Engineer: What is the starting design, and how does it sit on the target, a RelE/StbE family mRNA interferase toxin?

Target: MMNIRFHKNFEKQYKKLKKREQKKVQERLELFLKNPFNSQLNNHSLKGRYTDYRSINITGDLRAIYKFISEEECIFVVVDSHSNLYS

Starting nanobody: EVQVVESGGGLVQPGGSLRLSCAASGFKNKINNFIMAWYRQAPGNQHERVAIIRLLDTTEYPDSVKGRFTISRDNAKNTGYLQMNSLKSEDTAVYYCARIVFYNRRGEEYDYWGQGTQVTVSS

Predicted complex (target, then binder):
Amino acid sequence: MMNIRFHKNFEKQYKKLKKREQKKVQERLELFLKNPFNSQLNNHSLKGRYTDYRSINITGDLRAIYKFISEEECIFVVVDSHSNLYS
Amino acid sequence: EVQVVESGGGLVQPGGSLRLSCAASGFKNKINNFIMAWYRQAPGNQHERVAIIRLLDTTEYPDSVKGRFTISRDNAKNTGYLQMNSLKSEDTAVYYCARIVFYNRRGEEYDYWGQGTQVTVSS
């Protein structure tokens, strides 16, 4: 049973997104709930300062960063553009 | 044991209001972090989804109830709600609450349903 938690930072960033982007976040999170490793998500581990975190694609530029708390629980911490995350 | 139990149904006149409740128990996580929906079924018909509340509190309604029905949830009480206003005879049905759960390890998807609560709109 997968459970998703949202960090306050994620919620703040989500509220600042355009409506189109918010809808895409919803669609990708639902796809994540069905199968976190669906190829459309490009779900992959991160390195460096984001060690132990994973990324999924929201749009061509927009990414969501999360980590597993347990086998059935994860927390999403950031939603931001690729350039902002890695600049 | 996982359980979903609906309550609050009854007989109401056209134009009236009812508030349905959906109590969940046996789930490890609070209701706010799950997708929850209300469905209804009248005799001879298939289930119709009348409200859904998704992650980050995004809600959707079919045109048949939009503006009259409101889905909500209370994380502290682990309870979901359906507020039904301006009820019409065509809203007569058994109403079911569903908690949508995904089992990614087994690739399975389950909807946990309650037993339903009867809503009858009749003059």

Analyst: Every structure and binding outcome here is computed rather than measured. Numbering is sequential along each chain.

The nanobody's CDR2 sets L55 and L56 against a hydrophobic patch of target F6, F10, Y14, L29 and L33. CDR1 lies along the target's N-terminal residues, while CDR3 reaches target M1, L33, K34 and P36.

Engineer: The first mutation is R54N, in CDR2, where arginine forms a salt bridge with target E30. How does it fare against the start?

Analyst: It is predicted to fare worse, with no reliable pose. Asparagine is shorter and neutral, so losing the charge pair is the likely cause.

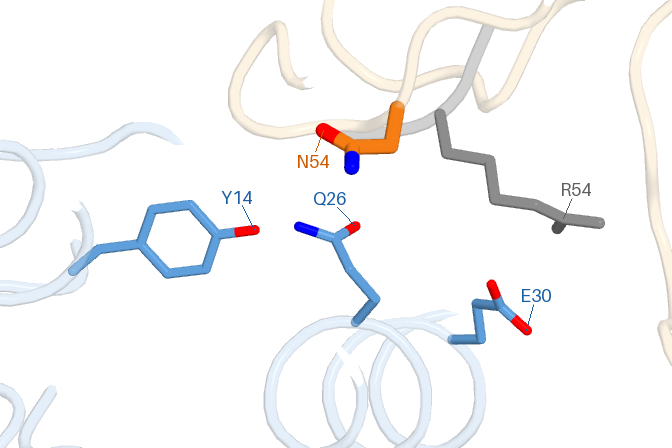
R54N is shown near target Y14, Q26 and E30, with the old side chain gray, the new one orange and target residues blue. Dashes in these pictures mark polar contacts in a single prediction; only those that persist from model to model count as bonds in the text.

Engineer: Binder N29 hydrogen-bonds to target N3, while L55 contacts target F6, L29 and L33 and makes a backbone hydrogen bond to Q26. Is binding preserved, improved or reduced following N29L+L55S?

Analyst: Reduced, in the prediction, and the placement is uncertain. Serine may leave the hydrophobic patch uncovered, though either mutation could be responsible.

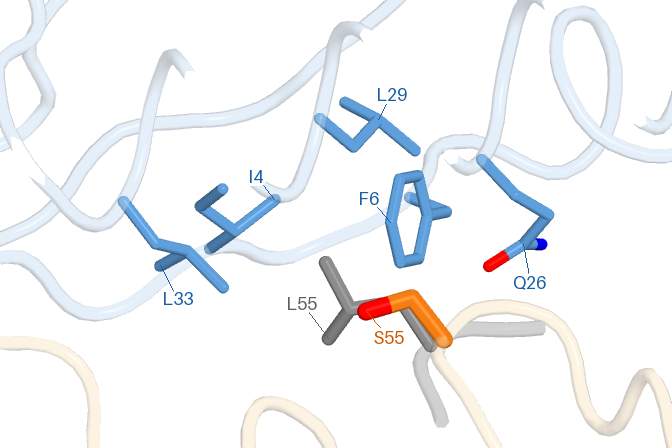
L55S is shown with target I4, F6, Q26, L29 and L33.

Engineer: What's the verdict on N29F, replacing that CDR1 partner of target N3?

Analyst: Favourable: predicted binding improves, making this the working design. Phenylalanine rests against target M1, and that nonpolar contact plausibly outweighs the lost hydrogen bond. Binder T58 also stops packing against target Q26.

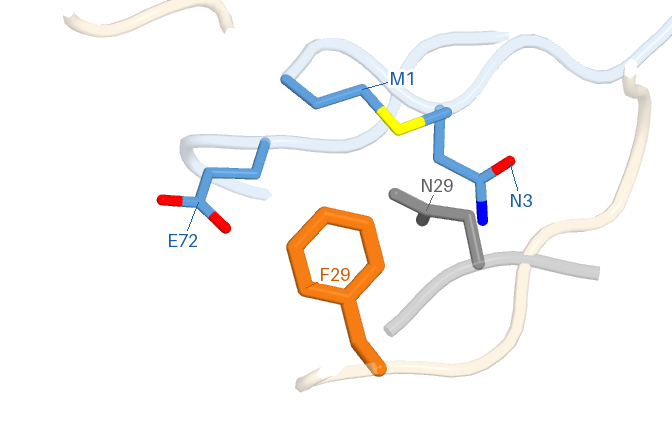
N29F appears with target M1, N3 and E72, the old binder overlaid on the new pose.

Engineer: In CDR3, N104 now has no consistent partner. How would you classify the effect of N104R?

Analyst: Modelled binding is essentially unchanged, so N104 stays. Arginine reaches target M2 and P36, and binder F27 and L55 pick up target M1 and F6 respectively, without evident benefit.

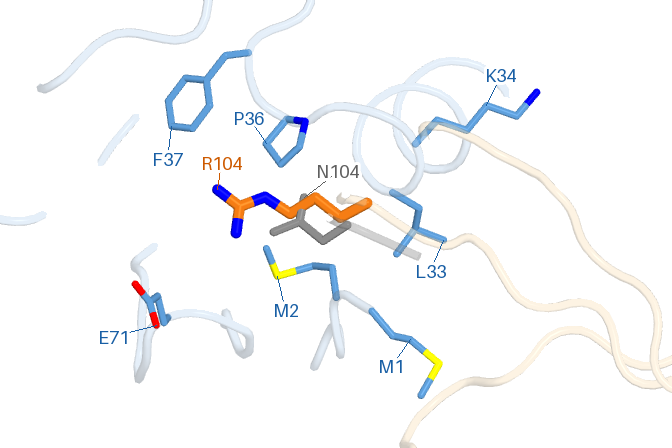
N104R is shown with target M1, M2, L33, K34, P36, F37 and E71.

Engineer: Its neighbour Y103 only grazes target M1. How does Y103R compare with the working design?

Analyst: It fares about equally in the prediction and is set aside. Arginine finds no lasting contact, suggesting the tyrosine contributes little.

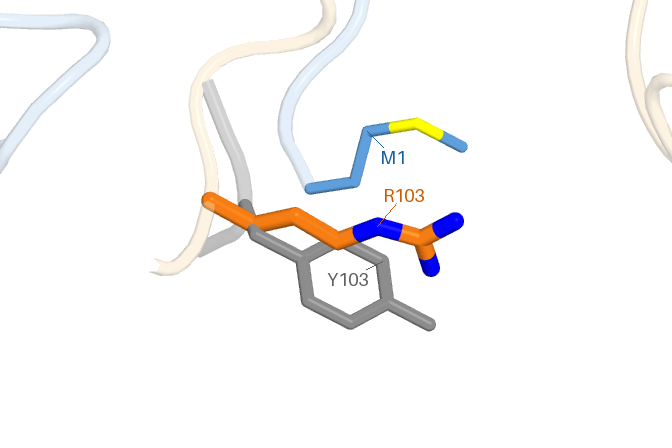
Y103R is shown with target M1.

Engineer: Binder L55 lies against target L29 and L33, with its backbone bond to Q26. Does L55T preserve, improve or reduce binding?

Analyst: It reduces expected binding, and no dependable pose emerges. Shorter, more polar threonine probably cannot cover the patch as leucine does.

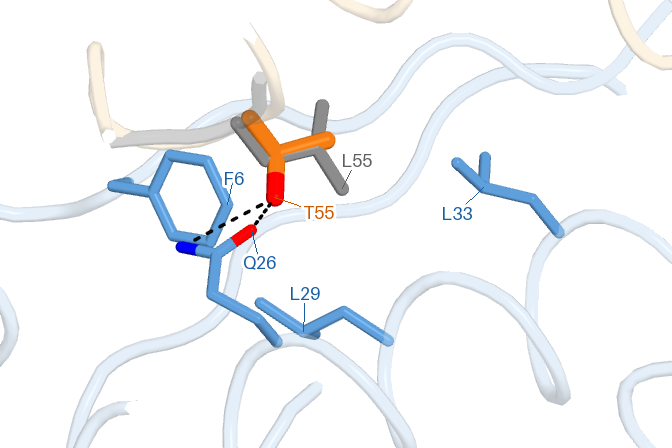
L55T appears with target F6, Q26, L29 and L33.

Engineer: In CDR1, N33 hydrogen-bonds to the backbone of target I4. What's the verdict on N33R?

Analyst: Unfavourable, with weaker predicted binding and no settled placement. A short amide suits bonding to a strand's backbone, and arginine may be too long to substitute.

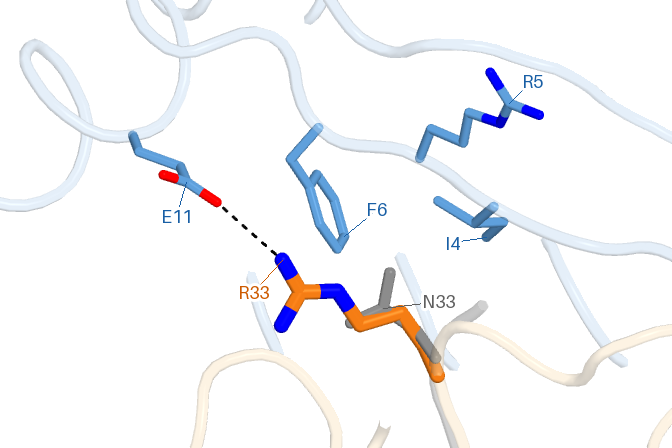
N33R is shown with target I4, R5, F6 and E11.

Engineer: Y103F removes the hydroxyl from the ring that skims target M1. Is binding increased, decreased or unchanged?

Analyst: About unchanged, as computed, so tyrosine stays. Phenylalanine sits more fully against target M1, apparently to little effect.

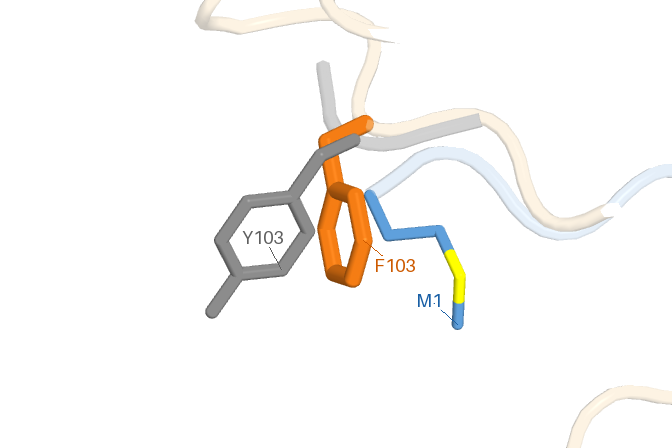
Y103F appears with target M1.

Engineer: Binder F29 also leans on target M1. How does F29R fare?

Analyst: About equally, by prediction, and the working design keeps F29. Arginine still contacts target M1, perhaps using its hydrocarbon stem in place of the ring.

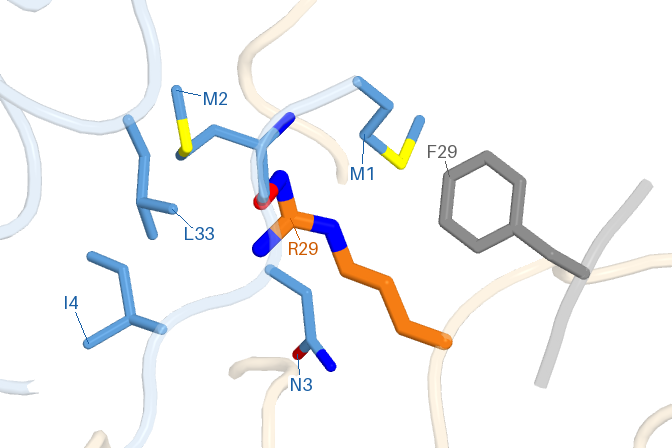
F29R appears with target M1, M2, N3, I4 and L33, the old binder overlaid on the new pose.

Engineer: Is binding preserved, improved or reduced when Y103S replaces the tyrosine grazing target M1?

Analyst: Improved, in the model, so Y103S joins N29F in the working design. Serine only brushes target M1, L33 and K34, which doesn't explain the gain. Since tyrosine, phenylalanine and arginine perform alike, a small residue may let CDR3 settle better.

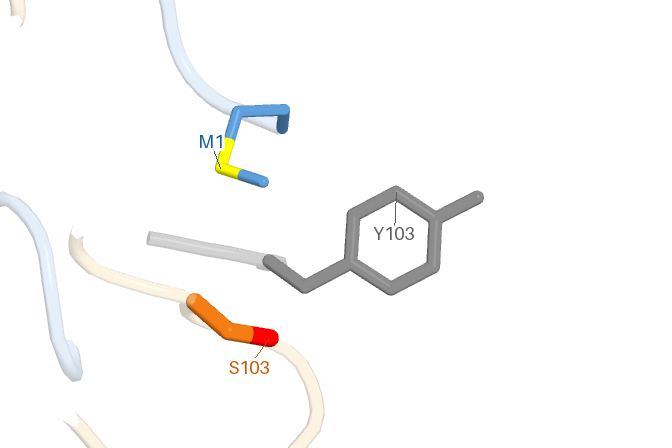
Y103S is shown with target M1.

Engineer: Next door, F102 covers E30, L33 and K34 on a target helix. What's the verdict on F102R?

Analyst: Unfavourable: computed binding weakens. Arginine keeps target L33 and K34 but loses E30, and its charge may sit poorly beside K34. CDR1 gains some contacts, but binder F29 leaves target M1, T58 loses a hydrogen bond to target Y14, and E109 loses a salt bridge to target K34.

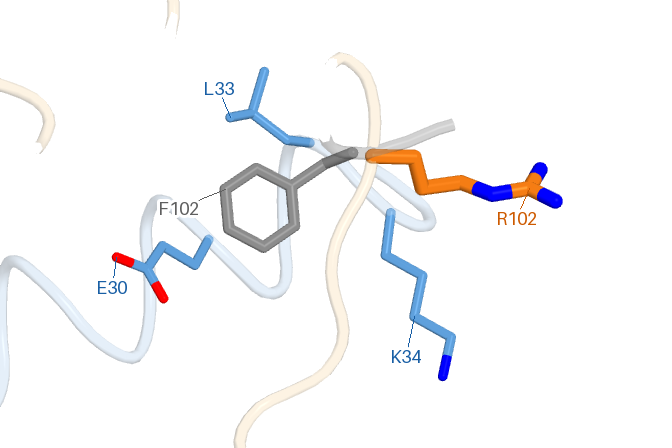
F102R appears with target E30, L33 and K34.

Engineer: Binder L55 now meets target Q26 and L29, and N104 rests on target K34. How would you classify L55Y+N104V?

Analyst: Predicted binding is decreased. Tyrosine keeps the backbone bond but contacts target F6 and L33 instead of L29, while valine hardly reaches L33 and K34. Binder F29 and I35 lose target M1 and E30 respectively. The larger ring may displace the binder, but this round cannot separate the mutations.

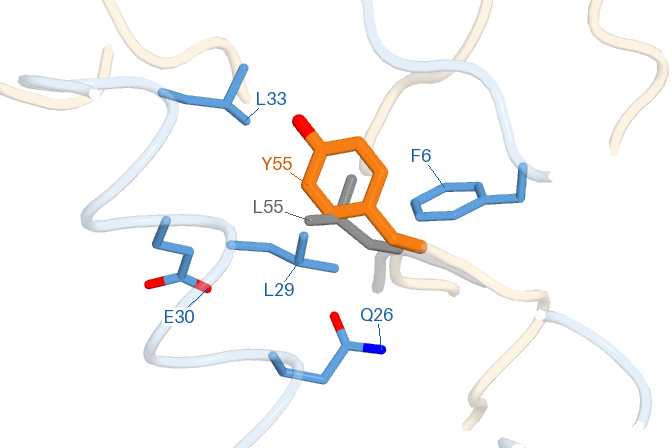
L55Y is shown with target F6, Q26, L29, E30 and L33.

Engineer: Binder F29 contacts target M1, and S103 lightly touches target M1, L33 and K34. How does F29L+S103R fare?

Analyst: Worse, according to the prediction. Neither new side chain holds a contact, and binder E109 loses its bridge to target K34. Losing the ring and restoring bulk at 103 could both contribute.

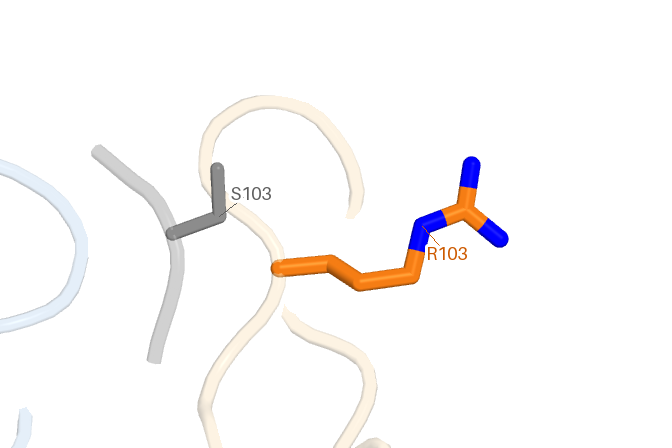
S103R appears with the old binder overlaid on the new pose and no target residue near enough to draw.

Engineer: In CDR1, I35 sits against target E30. Is binding preserved, improved or reduced following I35N?

Analyst: Reduced, as modelled. Asparagine hydrogen-bonds to target E30, but the pose moves, separating binder F102 from E30 and breaking E109's bridge to target K34. Isoleucine's shape probably helps seat the binder.

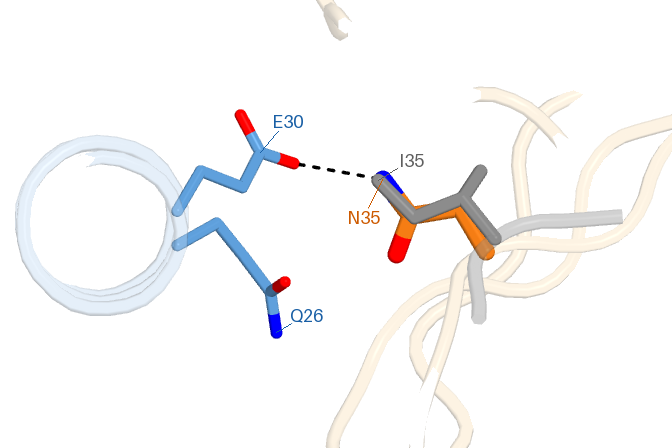
I35N is shown with target Q26 and E30.

Engineer: What's the verdict on E109S, which removes that CDR3 salt bridge to target K34?

Analyst: Neutral. Expected binding is about the same, and E109 stays. Serine scarcely reaches the lysine, so the bridge seems dispensable, and its loss alone probably doesn't explain the earlier setbacks.

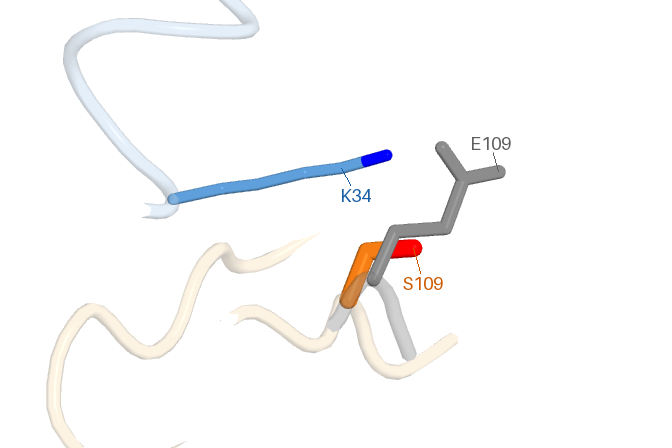
E109S appears with target K34.

Engineer: L55Q+S103L replaces the leucine at target Q26 and L29 and the serine brushing target M1, L33 and K34. Is binding increased, decreased or unchanged?

Analyst: Sharply decreased in the prediction, with no trustworthy pose. A polar amide on the hydrophobic patch and extra bulk at 103 are both plausible causes.

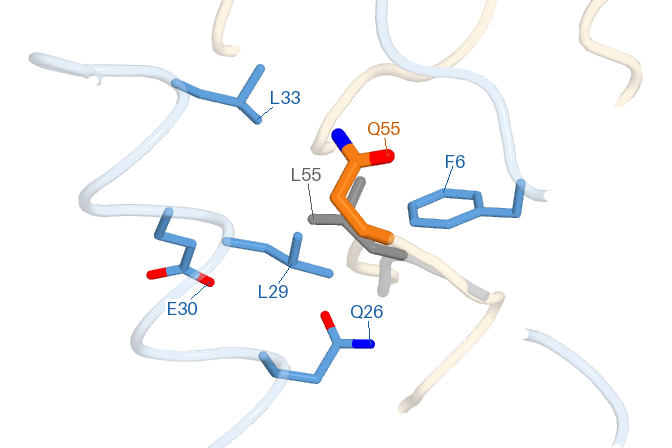
L55Q is shown with target F6, Q26, L29, E30 and L33.

Engineer: Binder F29 rests on target M1, and E108, in CDR3, just reaches target K34. How does F29R+E108K fare?

Analyst: Far better, by prediction, and both are kept. Arginine forms a salt bridge with target E72, while lysine only grazes K34. Binder N33 gains target L33, and E109 ends up near the like-charged target E30.

F29R alone is neutral on the earlier Y103 background, and E108K is never tried alone, so neither gets sole credit. The added positive charge may suit a site containing target E30 and E72.

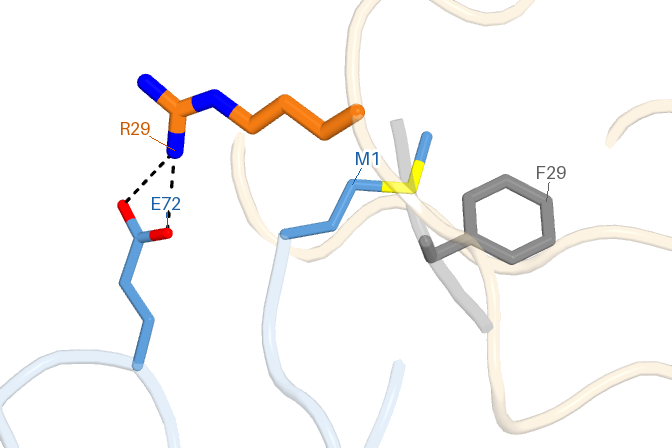
F29R appears with target M1 and E72, the old binder overlaid on the new pose.

Engineer: Which design is best overall?

Analyst: That one, carrying N29R+Y103S+E108K relative to the start. Its predicted binding is far better than the start's, with a confidently modelled interface.

Final nanobody: EVQVVESGGGLVQPGGSLRLSCAASGFKRKINNFIMAWYRQAPGNQHERVAIIRLLDTTEYPDSVKGRFTISRDNAKNTGYLQMNSLKSEDTAVYYCARIVFSNRRGKEYDYWGQGTQVTVSS

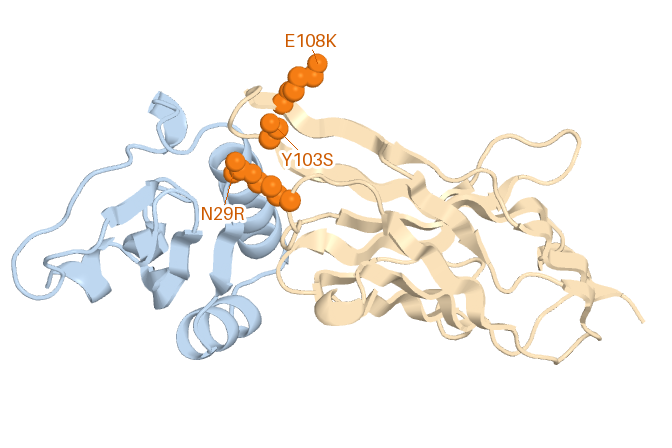
The whole complex shows the target in pale blue, the binder in pale orange and the side chains that differ from the start as orange spheres.

Engineer: So what does this target want from a binder?

Analyst: The predictions favour a hydrophobic centre: binder L55 against target L29 and L33, with I35 and F102 on the same helix around E30. Binder L56 covers target F6, F10 and Y14, though it is never varied. Around these, they favour N33 bonding to the target I4 backbone, and arginine at 54, which finishes against target Q26. They also favour small serine at 103, and R29, facing target E72, together with K108.

They argue against polar replacements at binder 35 and 55, arginine at 33 or 102, and bulk at 103. An extra contact alone is no assurance of better predicted binding, especially when it unsettles its neighbours.